# Fitting a helical minibinder to a loop-rich phosphatase surface

An exposed tryptophan and a methionine offer a binder nonpolar surface, but here they sit among arginines and loops with available backbone groups. The chemical problem is to cover the greasy parts while accommodating the charges and hydrogen-bonding groups around them. The target is a low molecular weight protein-tyrosine-phosphatase from Sphingobium, and the binder has 83 residues.

Target sequence: MLISSRDRILFVCRGNFCRSPMAEGSFRNEMRRKGLVANCDSAGTNTRIWGEEPDARAQWVAQRNFADISGQMSRSVCRSDFTRFTLILAMDRSNIADLQDIAPPEATARICLLLDVTPRLKGVEIRDPFGGTIDDFSKAWRLIEEGTQHLAREFGAAAGF

Starting binder: MSKPMELAEAIQITINELYEIMKDDPKYRRKINRLAKLFKRRLKEVLARGGDEDDEDDIEWFKGIMENLLILLAMYMKKKASQ

A model of the two together, with the target as the first chain:
């Protein structure tokens, strides 16, 4: 997948409560380590309550990995997201299906799985950890980090870093 | 005035009222602050586009914020009734 230094990234899961907040936090962390500005956000395909902070377990796992996501606010994907962002990275295929249903005719954003950006993990999904344990959140974080590390490397390469 | 801007004015009034209603409860103050920040972020985007169109996406989004403010109020009122 071709990544440009001008790409604007939206990380998407179902609720914008667990996975997409961790993905946003991880990507900002990886970009910060490279001295690059992260142009990104996160949203949910079906966010029940807007303005909520991420799940406490997601925050804990992120904090252990030096990412503070406590200031994030849950929100639903809106139609303008499909033109404001150039790349929408979903956690699983049900997210992609929902995004395709929401996308307006004028949509310009590319939509794929987060892990599609990494050749080794192309097609791999990131399971919703909500009903699980802290270990499930840690596993989700590790997979998310594989994707965000690769993304940050691609941004660095595009910027001549 | 466009429909999104009429809604934005109503939303700001509602936020201000909720701050006064909920000022003694730190948990609810944090919740209203987060919704206010989300609203302000979207409003900044709308104003950057001029704010004079009846954009359906903006209308739907602002209605979503209003619904969430009302949900927050309902939750607060239920809590107060049980005290």
């Amino acid at each position: 997948m071709l990544i440009s230094s001008r790409d604007r990234i939206l990380f998407v899961c179902r609720g914008n409560f667990c996975r997409s907040p961790m993905a946003e936090g991880s990507f900002r962390n990886e970009m910060r380590r490279k001295g690059l500005v992260a142009n990104c956000d996160s949203a949910g395909t079906n966010t029940r309550i807007w303005g909520e902070e991420p799940d406490a377990r997601a925050q804990w796992v992120a904090q252990r990995n030096f990412a503070d996501i406590s200031g994030q606010m849950s929100r639903s994907v809106c139609r303008s997201d499909f033109t404001r962002f150039t790349l929408i990275l979903a956690m699983d295929r049900s997210n992609i299906a929902d995004l395709q249903d929401i996308a307006p005719p004028e949509a310009t954003a590319r939509i794929c799985l987060l892990l599609d950006v990494t050749p080794r993990l192309k097609g791999v999904e990131i399971r919703d950890p909500f009903g699980g344990t802290i270990d499930d959140f840690s596993k989700a974080w590790r997979l998310i980090e594989e994707g965000t590390q690769h993304l940050a490397r691609e941004f660095g390469a595009a910027a001549g870093f | 005035m466009s429909k999104p801007m009429e809604l934005a004015e109503a939303i700001q009034i509602t936020i201000n009222e909720l701050y006064e209603i909920m000022k003694d409860d730190p948990k609810y103050r944090r919740k209203i602050n987060r919704l206010a920040k989300l609203f302000k972020r979207r409003l900044k985007e709308v104003l950057a586009r001029g704010g004079d169109e009846d954009d359906e996406d903006d209308i739907e989004w602002f209605k979503g914020i209003m619904e969430n403010l009302l949900i927050l109020l309902a939750m607060y009122m239920k809590k107060k009734a049980s005290q």

All structures and binding effects described here come from computation, not measurement. Every substitution is in the binder and is judged against the working design, the best one so far.

## Round 1: p.Leu38Phe + p.Glu45Asp

This pair is predicted to diminish binding and is dropped. In the starting design, Leu38 on helix 2 rests against target Trp50, Met73 and Arg75, while Glu45 forms a salt bridge with target Arg84. The variant has no reliable placement, so added bulk and shortened reach cannot be told apart as causes.

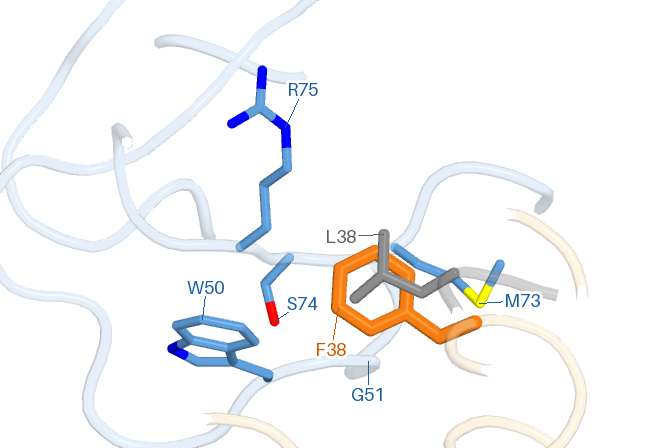
p.Leu38Phe near target Trp50, Met73 and Arg75, with the old side chain gray, the new one orange and target residues blue. Here and below, any dashes link polar atoms that lie close in one sampled model; a bond that most other predictions lack is treated as absent in the text.

## Round 2: p.Lys37Glu + p.Asn68Lys

The predicted effect is strongly negative, and the starting design stays. Lys37 lies against target Met73, and Asn68, on helix 3, packs on target Trp50 and hydrogen-bonds to its backbone. Either the charge reversal or the lost amide could matter, but no dependable pose emerges.

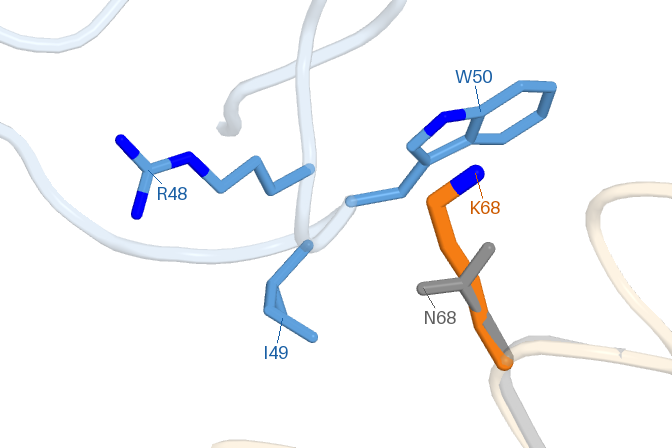
p.Asn68Lys overlaid on the earlier pose, beside target Arg48, Ile49 and Trp50.

## Round 3: p.Arg34Tyr + p.Arg42Phe

The modelled interface improves greatly, making this the working design. Arg34 hydrogen-bonded to the backbone of target Ser70 and Gln72. Tyr34 instead bonds to the backbone of target Met73 and packs on Gly51, Met73 and Arg75. Arg42 bonded to target Ser80 but sat near the like-charged Arg84, whereas Phe42 meets target Cys78.

Trading cations for rings plausibly suits an arginine-rich surface, though neither substitution can take sole credit. The pose also shifts: binder Lys31 gains a backbone hydrogen bond to target Gly51, and binder Leu38 leaves target Trp50 and Met73.

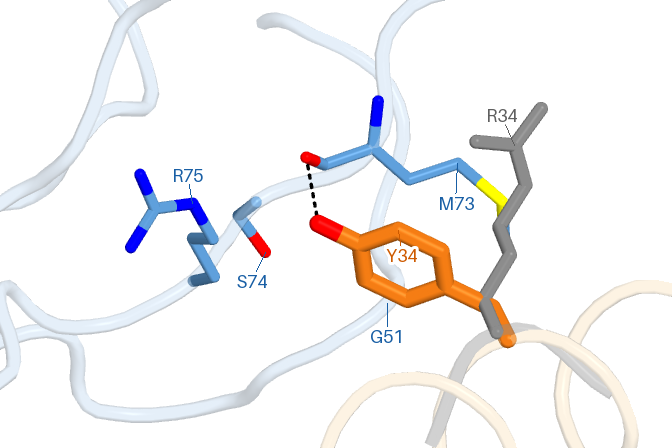
p.Arg34Tyr among target Gly51, Met73 and Arg75, with the old binder overlaid on the new pose.

## Round 4: p.Arg49Phe

This variant is expected to be a much weaker binder and is set aside. Phe49, on helix 2, packs on target Arg79 and removes the like-charge pairing that Arg49 had with it. That looks favorable, so the contacts do not explain the loss.

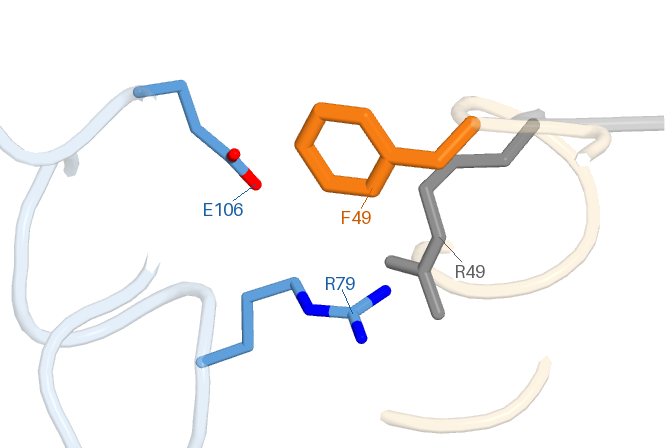
p.Arg49Phe near target Arg79 and Glu106.

## Round 5: p.Tyr34Trp + p.Asp57Ile

Together these are predicted to diminish binding sharply, and the pair is not kept. Trp34 reaches target Trp50 but lacks tyrosine's hydrogen bond to the Met73 backbone. On helix 3, Asp57 only grazed target Arg79, while Ile57 packs on it and on Pro104. The extra packing does not rescue the combination.

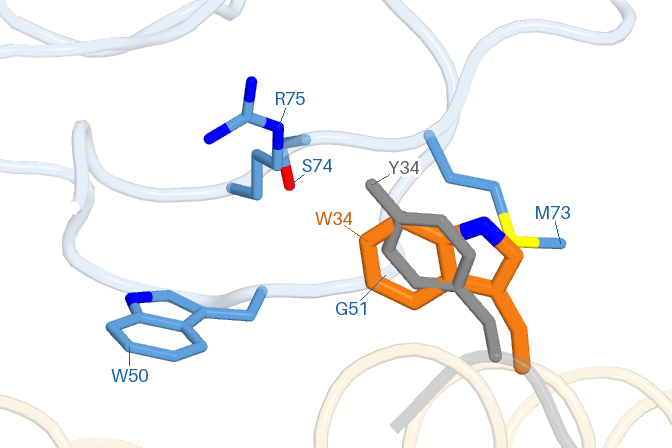
p.Tyr34Trp among target Trp50, Gly51, Met73 and Arg75.

## Round 6: p.Ile71Met

The modelled interface deteriorates, so Ile71 stays. This helix 3 residue sits against target Ile49, whereas methionine merely brushes target Arg48. Binder Tyr34 also loses touch with target Arg75. A branched side chain may fit this edge better than a flexible one.

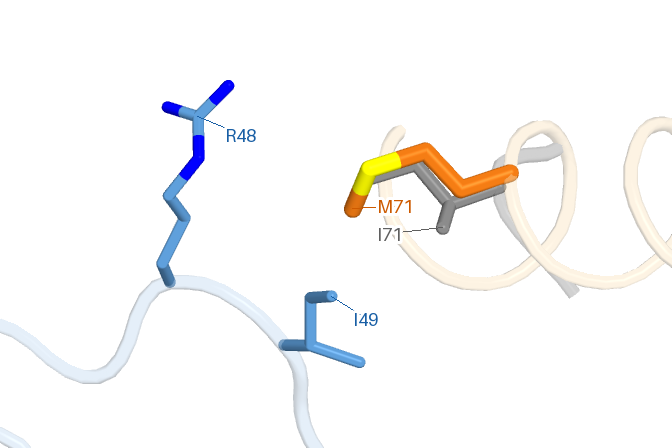
p.Ile71Met beside target Arg48 and Ile49.

## Round 7: p.Glu45Val

The predicted effect is negative, and valine is not adopted. In the current pose, Glu45 both touches and hydrogen-bonds to target Ser80. Valine keeps only the packing, which suggests that a polar partner for the serine is useful.

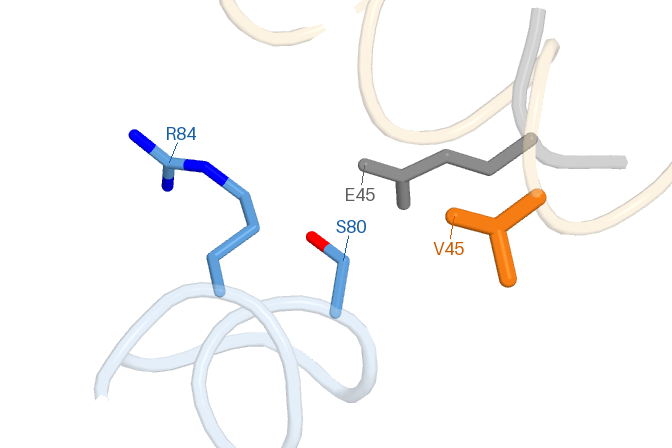
p.Glu45Val near target Ser80 and Arg84.

## Round 8: p.Asn68Gln

Glutamine is predicted to boost binding and enters the working design. It retains asparagine's packing and backbone hydrogen bond at target Trp50, and adds a bond to the backbone of target Arg48. The extra methylene probably lets the amide span the loop. Binder Leu38 also regains target Trp50.

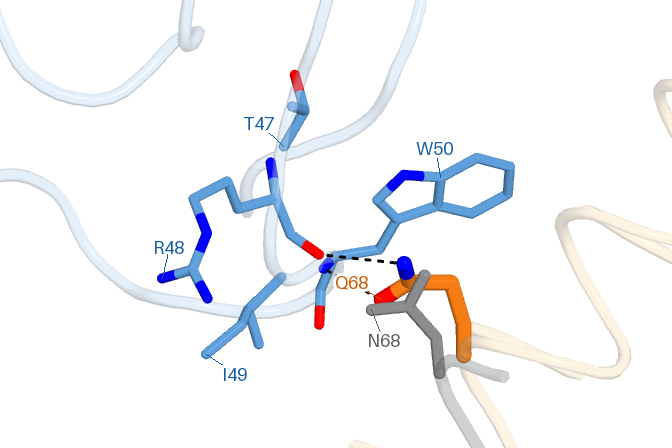
p.Asn68Gln along the target loop from Thr47 to Trp50.

## Round 9: p.Glu45Leu + p.Gln68Ala

A far weaker binder is expected, and both are discarded. Leucine replaces an acid lying against target Ser80, and alanine cannot make the side-chain bonds from Gln68 to the target Arg48 and Trp50 backbone. The complex cannot be modelled with confidence, leaving each substitution's share unclear.

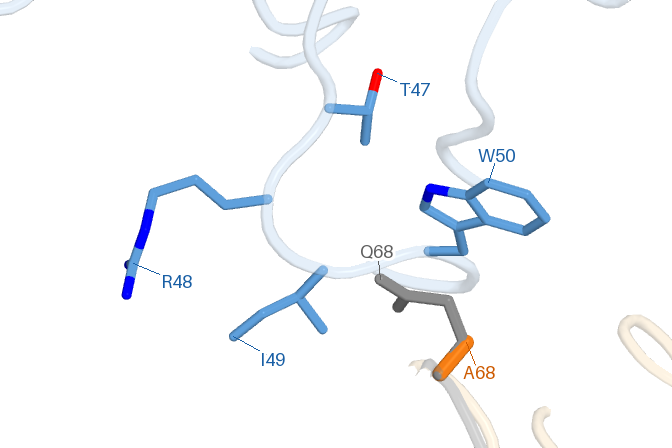
p.Gln68Ala overlaid on the earlier pose, beside target Arg48, Ile49 and Trp50.

## Round 10: p.Tyr34Trp

On its own, tryptophan has a strongly negative predicted effect, so Tyr34 remains. The larger ring again adds target Trp50 and forfeits the Met73 backbone bond, while binder Lys31 loses its bond to target Gly51. Those hydrogen bonds appear to be worth more than the added surface.

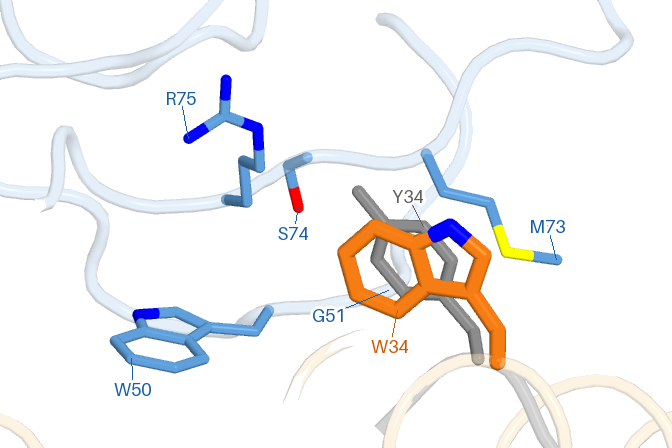
p.Tyr34Trp with target Trp50, Gly51, Met73 and Arg75.

## Round 11: p.Asn16Asp + p.Tyr34Glu

The modelled interface deteriorates severely, and the working design is unchanged. Asn16, on helix 1, has no lasting target contact, whereas Tyr34 covers target Gly51, Met73 and Arg75. Losing that ring is the likelier cause, but it is not isolated and the variant's pose is uncertain.

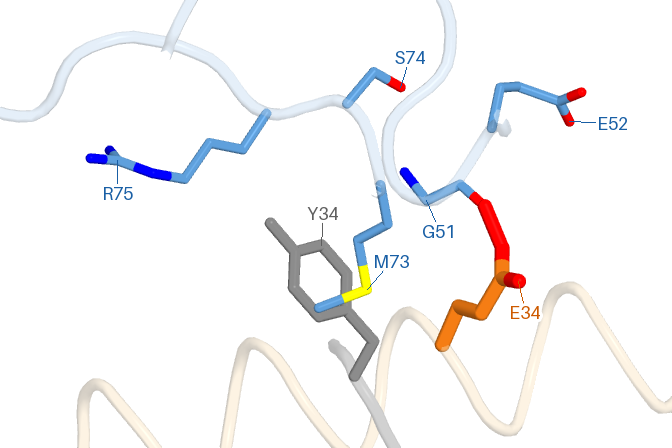
p.Tyr34Glu near target Gly51, Glu52, Met73 and Arg75.

## Round 12: p.Asp57Ile

Alone, this substitution is predicted to boost binding, and it is carried forward. Aspartate scarcely reached target Arg79, while isoleucine packs on Arg79 and Pro104, although binder Phe42 slips off target Cys78. Proline and the arginine's aliphatic stem plausibly suit a hydrocarbon partner. This points to Trp34 as the liability in round 5.

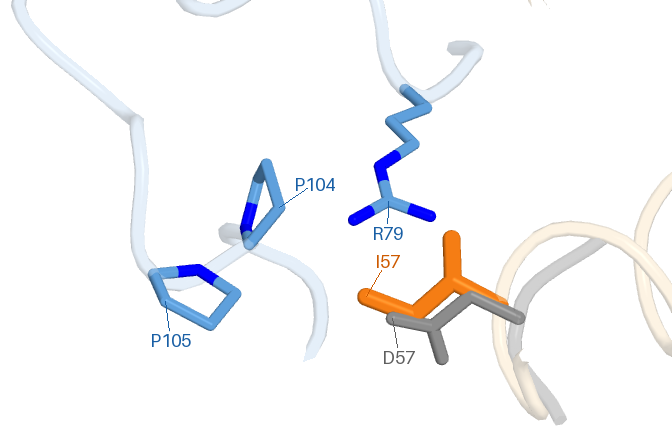
p.Asp57Ile beside target Arg79, Pro104 and Pro105.

## Round 13: p.Glu45Asp + p.Ile65Ser

The predicted effect is positive, and both join the working design. Asp45 preserves the hydrogen bond to target Ser80 without glutamate's packing. Ser65, on helix 3, touches target Trp50 as isoleucine did, and binder Phe42 recovers target Cys78. Smaller side chains may let the helices settle, but their separate contributions are unknown.

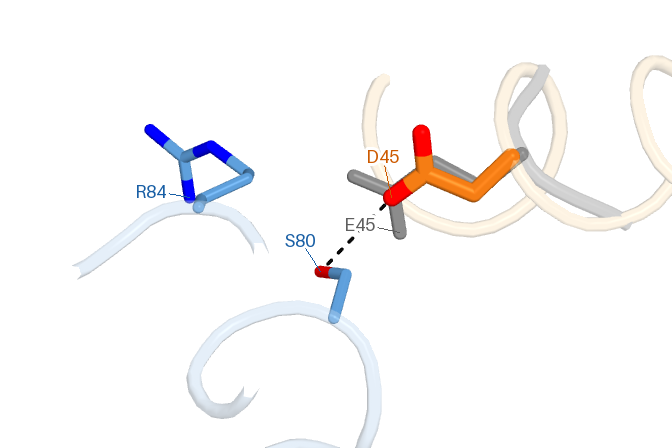
p.Glu45Asp near target Ser80 and Arg84.

## Round 14: p.Arg30Ala + p.Leu38Arg

This variant is expected to bind much more weakly and is abandoned. Arg30, on helix 2, bonds to the target Gly71 backbone and lies on Met73, which alanine is unlikely to reproduce. Arg38 would put a cation where leucine meets target Trp50 and Arg75. Without a trustworthy pose, both remain possible causes.

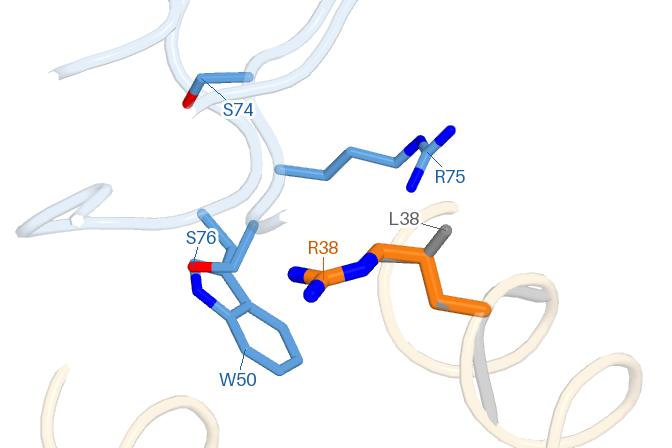
p.Leu38Arg overlaid on the earlier pose, near target Trp50 and Arg75.

## Round 15: p.Leu38Phe

Phenylalanine is predicted to diminish binding markedly, and Leu38 stays. The ring keeps leucine's contacts with target Trp50 and Arg75 and adds Cys78. The contacts alone do not account for the drop, though a poor fit for the rigid ring would also be consistent with round 1.

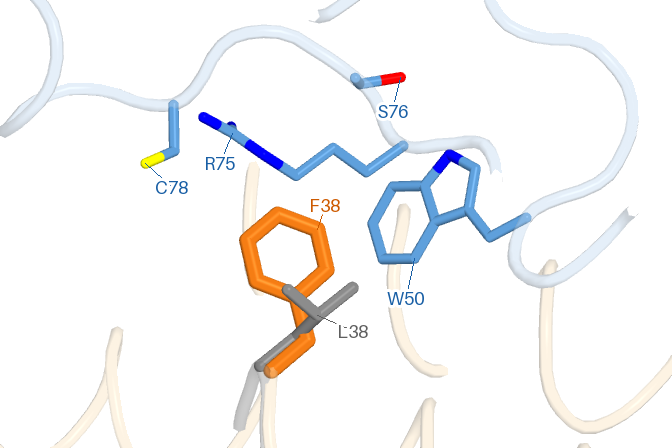
p.Leu38Phe among target Trp50, Arg75 and Cys78.

## Round 16: p.Leu38Trp + p.Asp55Leu

The predicted effect is strongly negative, so neither is retained. Tryptophan puts still more bulk where Leu38 meets target Trp50 and Arg75. Leucine removes the charge with which Asp55, in a binder loop, pairs with target Arg79. No credible placement is found, and either change could be responsible.

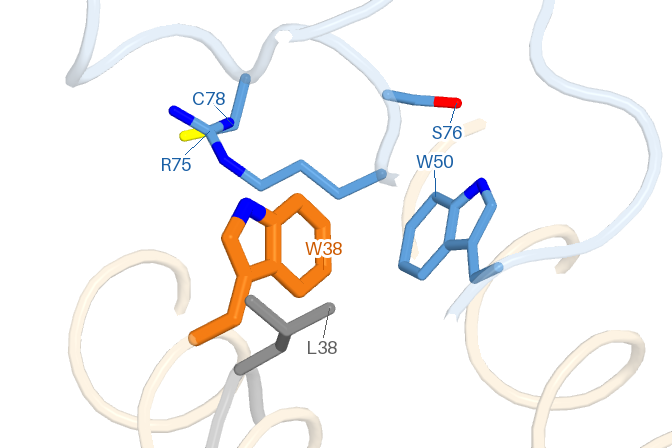
p.Leu38Trp near target Trp50, Arg75 and Cys78.

## Round 17: p.Asp45Glu + p.Ile71Phe

The modelled interface deteriorates, and the working design stands. Glu45 keeps the hydrogen bond to target Ser80 and adds packing there. Phe71 still skims target Arg48 but gives up isoleucine's light touch on target Ile49, which binder Met75 also loses. Uncovering Ile49 would echo round 6, though the two substitutions are not separated.

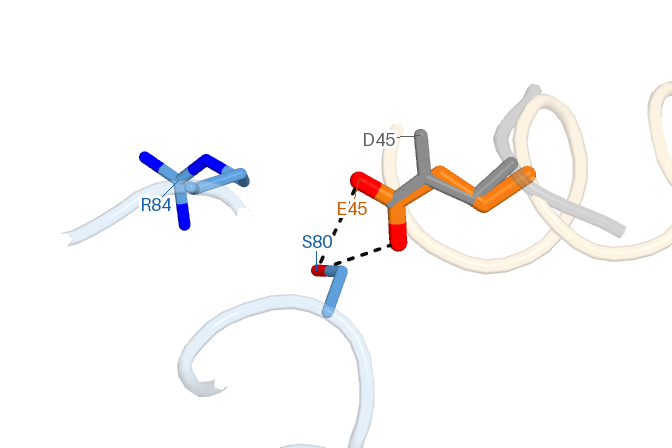
p.Asp45Glu beside target Ser80 and Arg84.

## What this target wants from a binder

The best design is that of round 13, expected to be a far stronger binder than the start, with a confidently modelled interface. It carries p.Arg34Tyr + p.Arg42Phe + p.Glu45Asp + p.Asp57Ile + p.Ile65Ser + p.Asn68Gln.

Final binder: MSKPMELAEAIQITINELYEIMKDDPKYRRKINYLAKLFKRFLKDVLARGGDEDDEIDIEWFKGSMEQLLILLAMYMKKKASQ

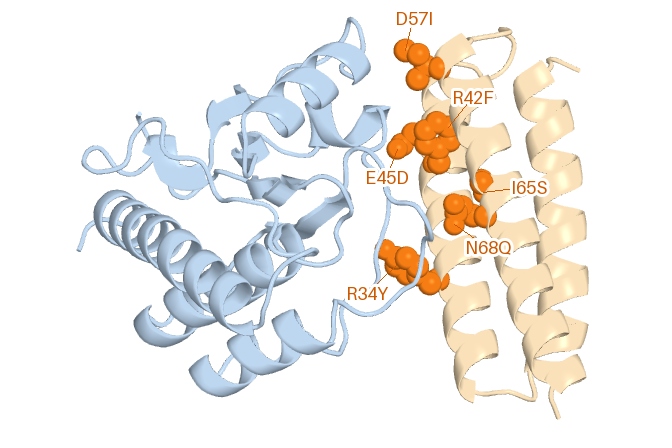
The final complex, with the target pale blue, the binder pale orange and side chains that differ from the start as orange spheres.

The predictions favor surrounding target Trp50 with binder Leu35, Leu38, Trp61 and Ser65, while bonding to the nearby loop backbones. Tyrosine at binder position 34 supplies both a ring and a bond to target Met73, and glutamine at 68 links target Arg48 and Trp50. Binder Arg30 and Lys31 add backbone bonds to target Gly71 and Gly51.

At the other end of the site, the favored design sets Phe42 against target Cys78, an acid at 45 by target Ser80, and Ile57 against target Arg79 and Pro104. Binder Asp55 and Asp58 pair with that arginine's charge.

The predictions argue against tryptophan at binder position 34, bulky rings at 38, valine at 45, and replacing Ile71 in ways that uncover target Ile49. They also favor keeping binder Arg49 over phenylalanine, despite its like-charged neighbor. On this surface, extra packing is not expected to help reliably, especially when it costs a backbone hydrogen bond.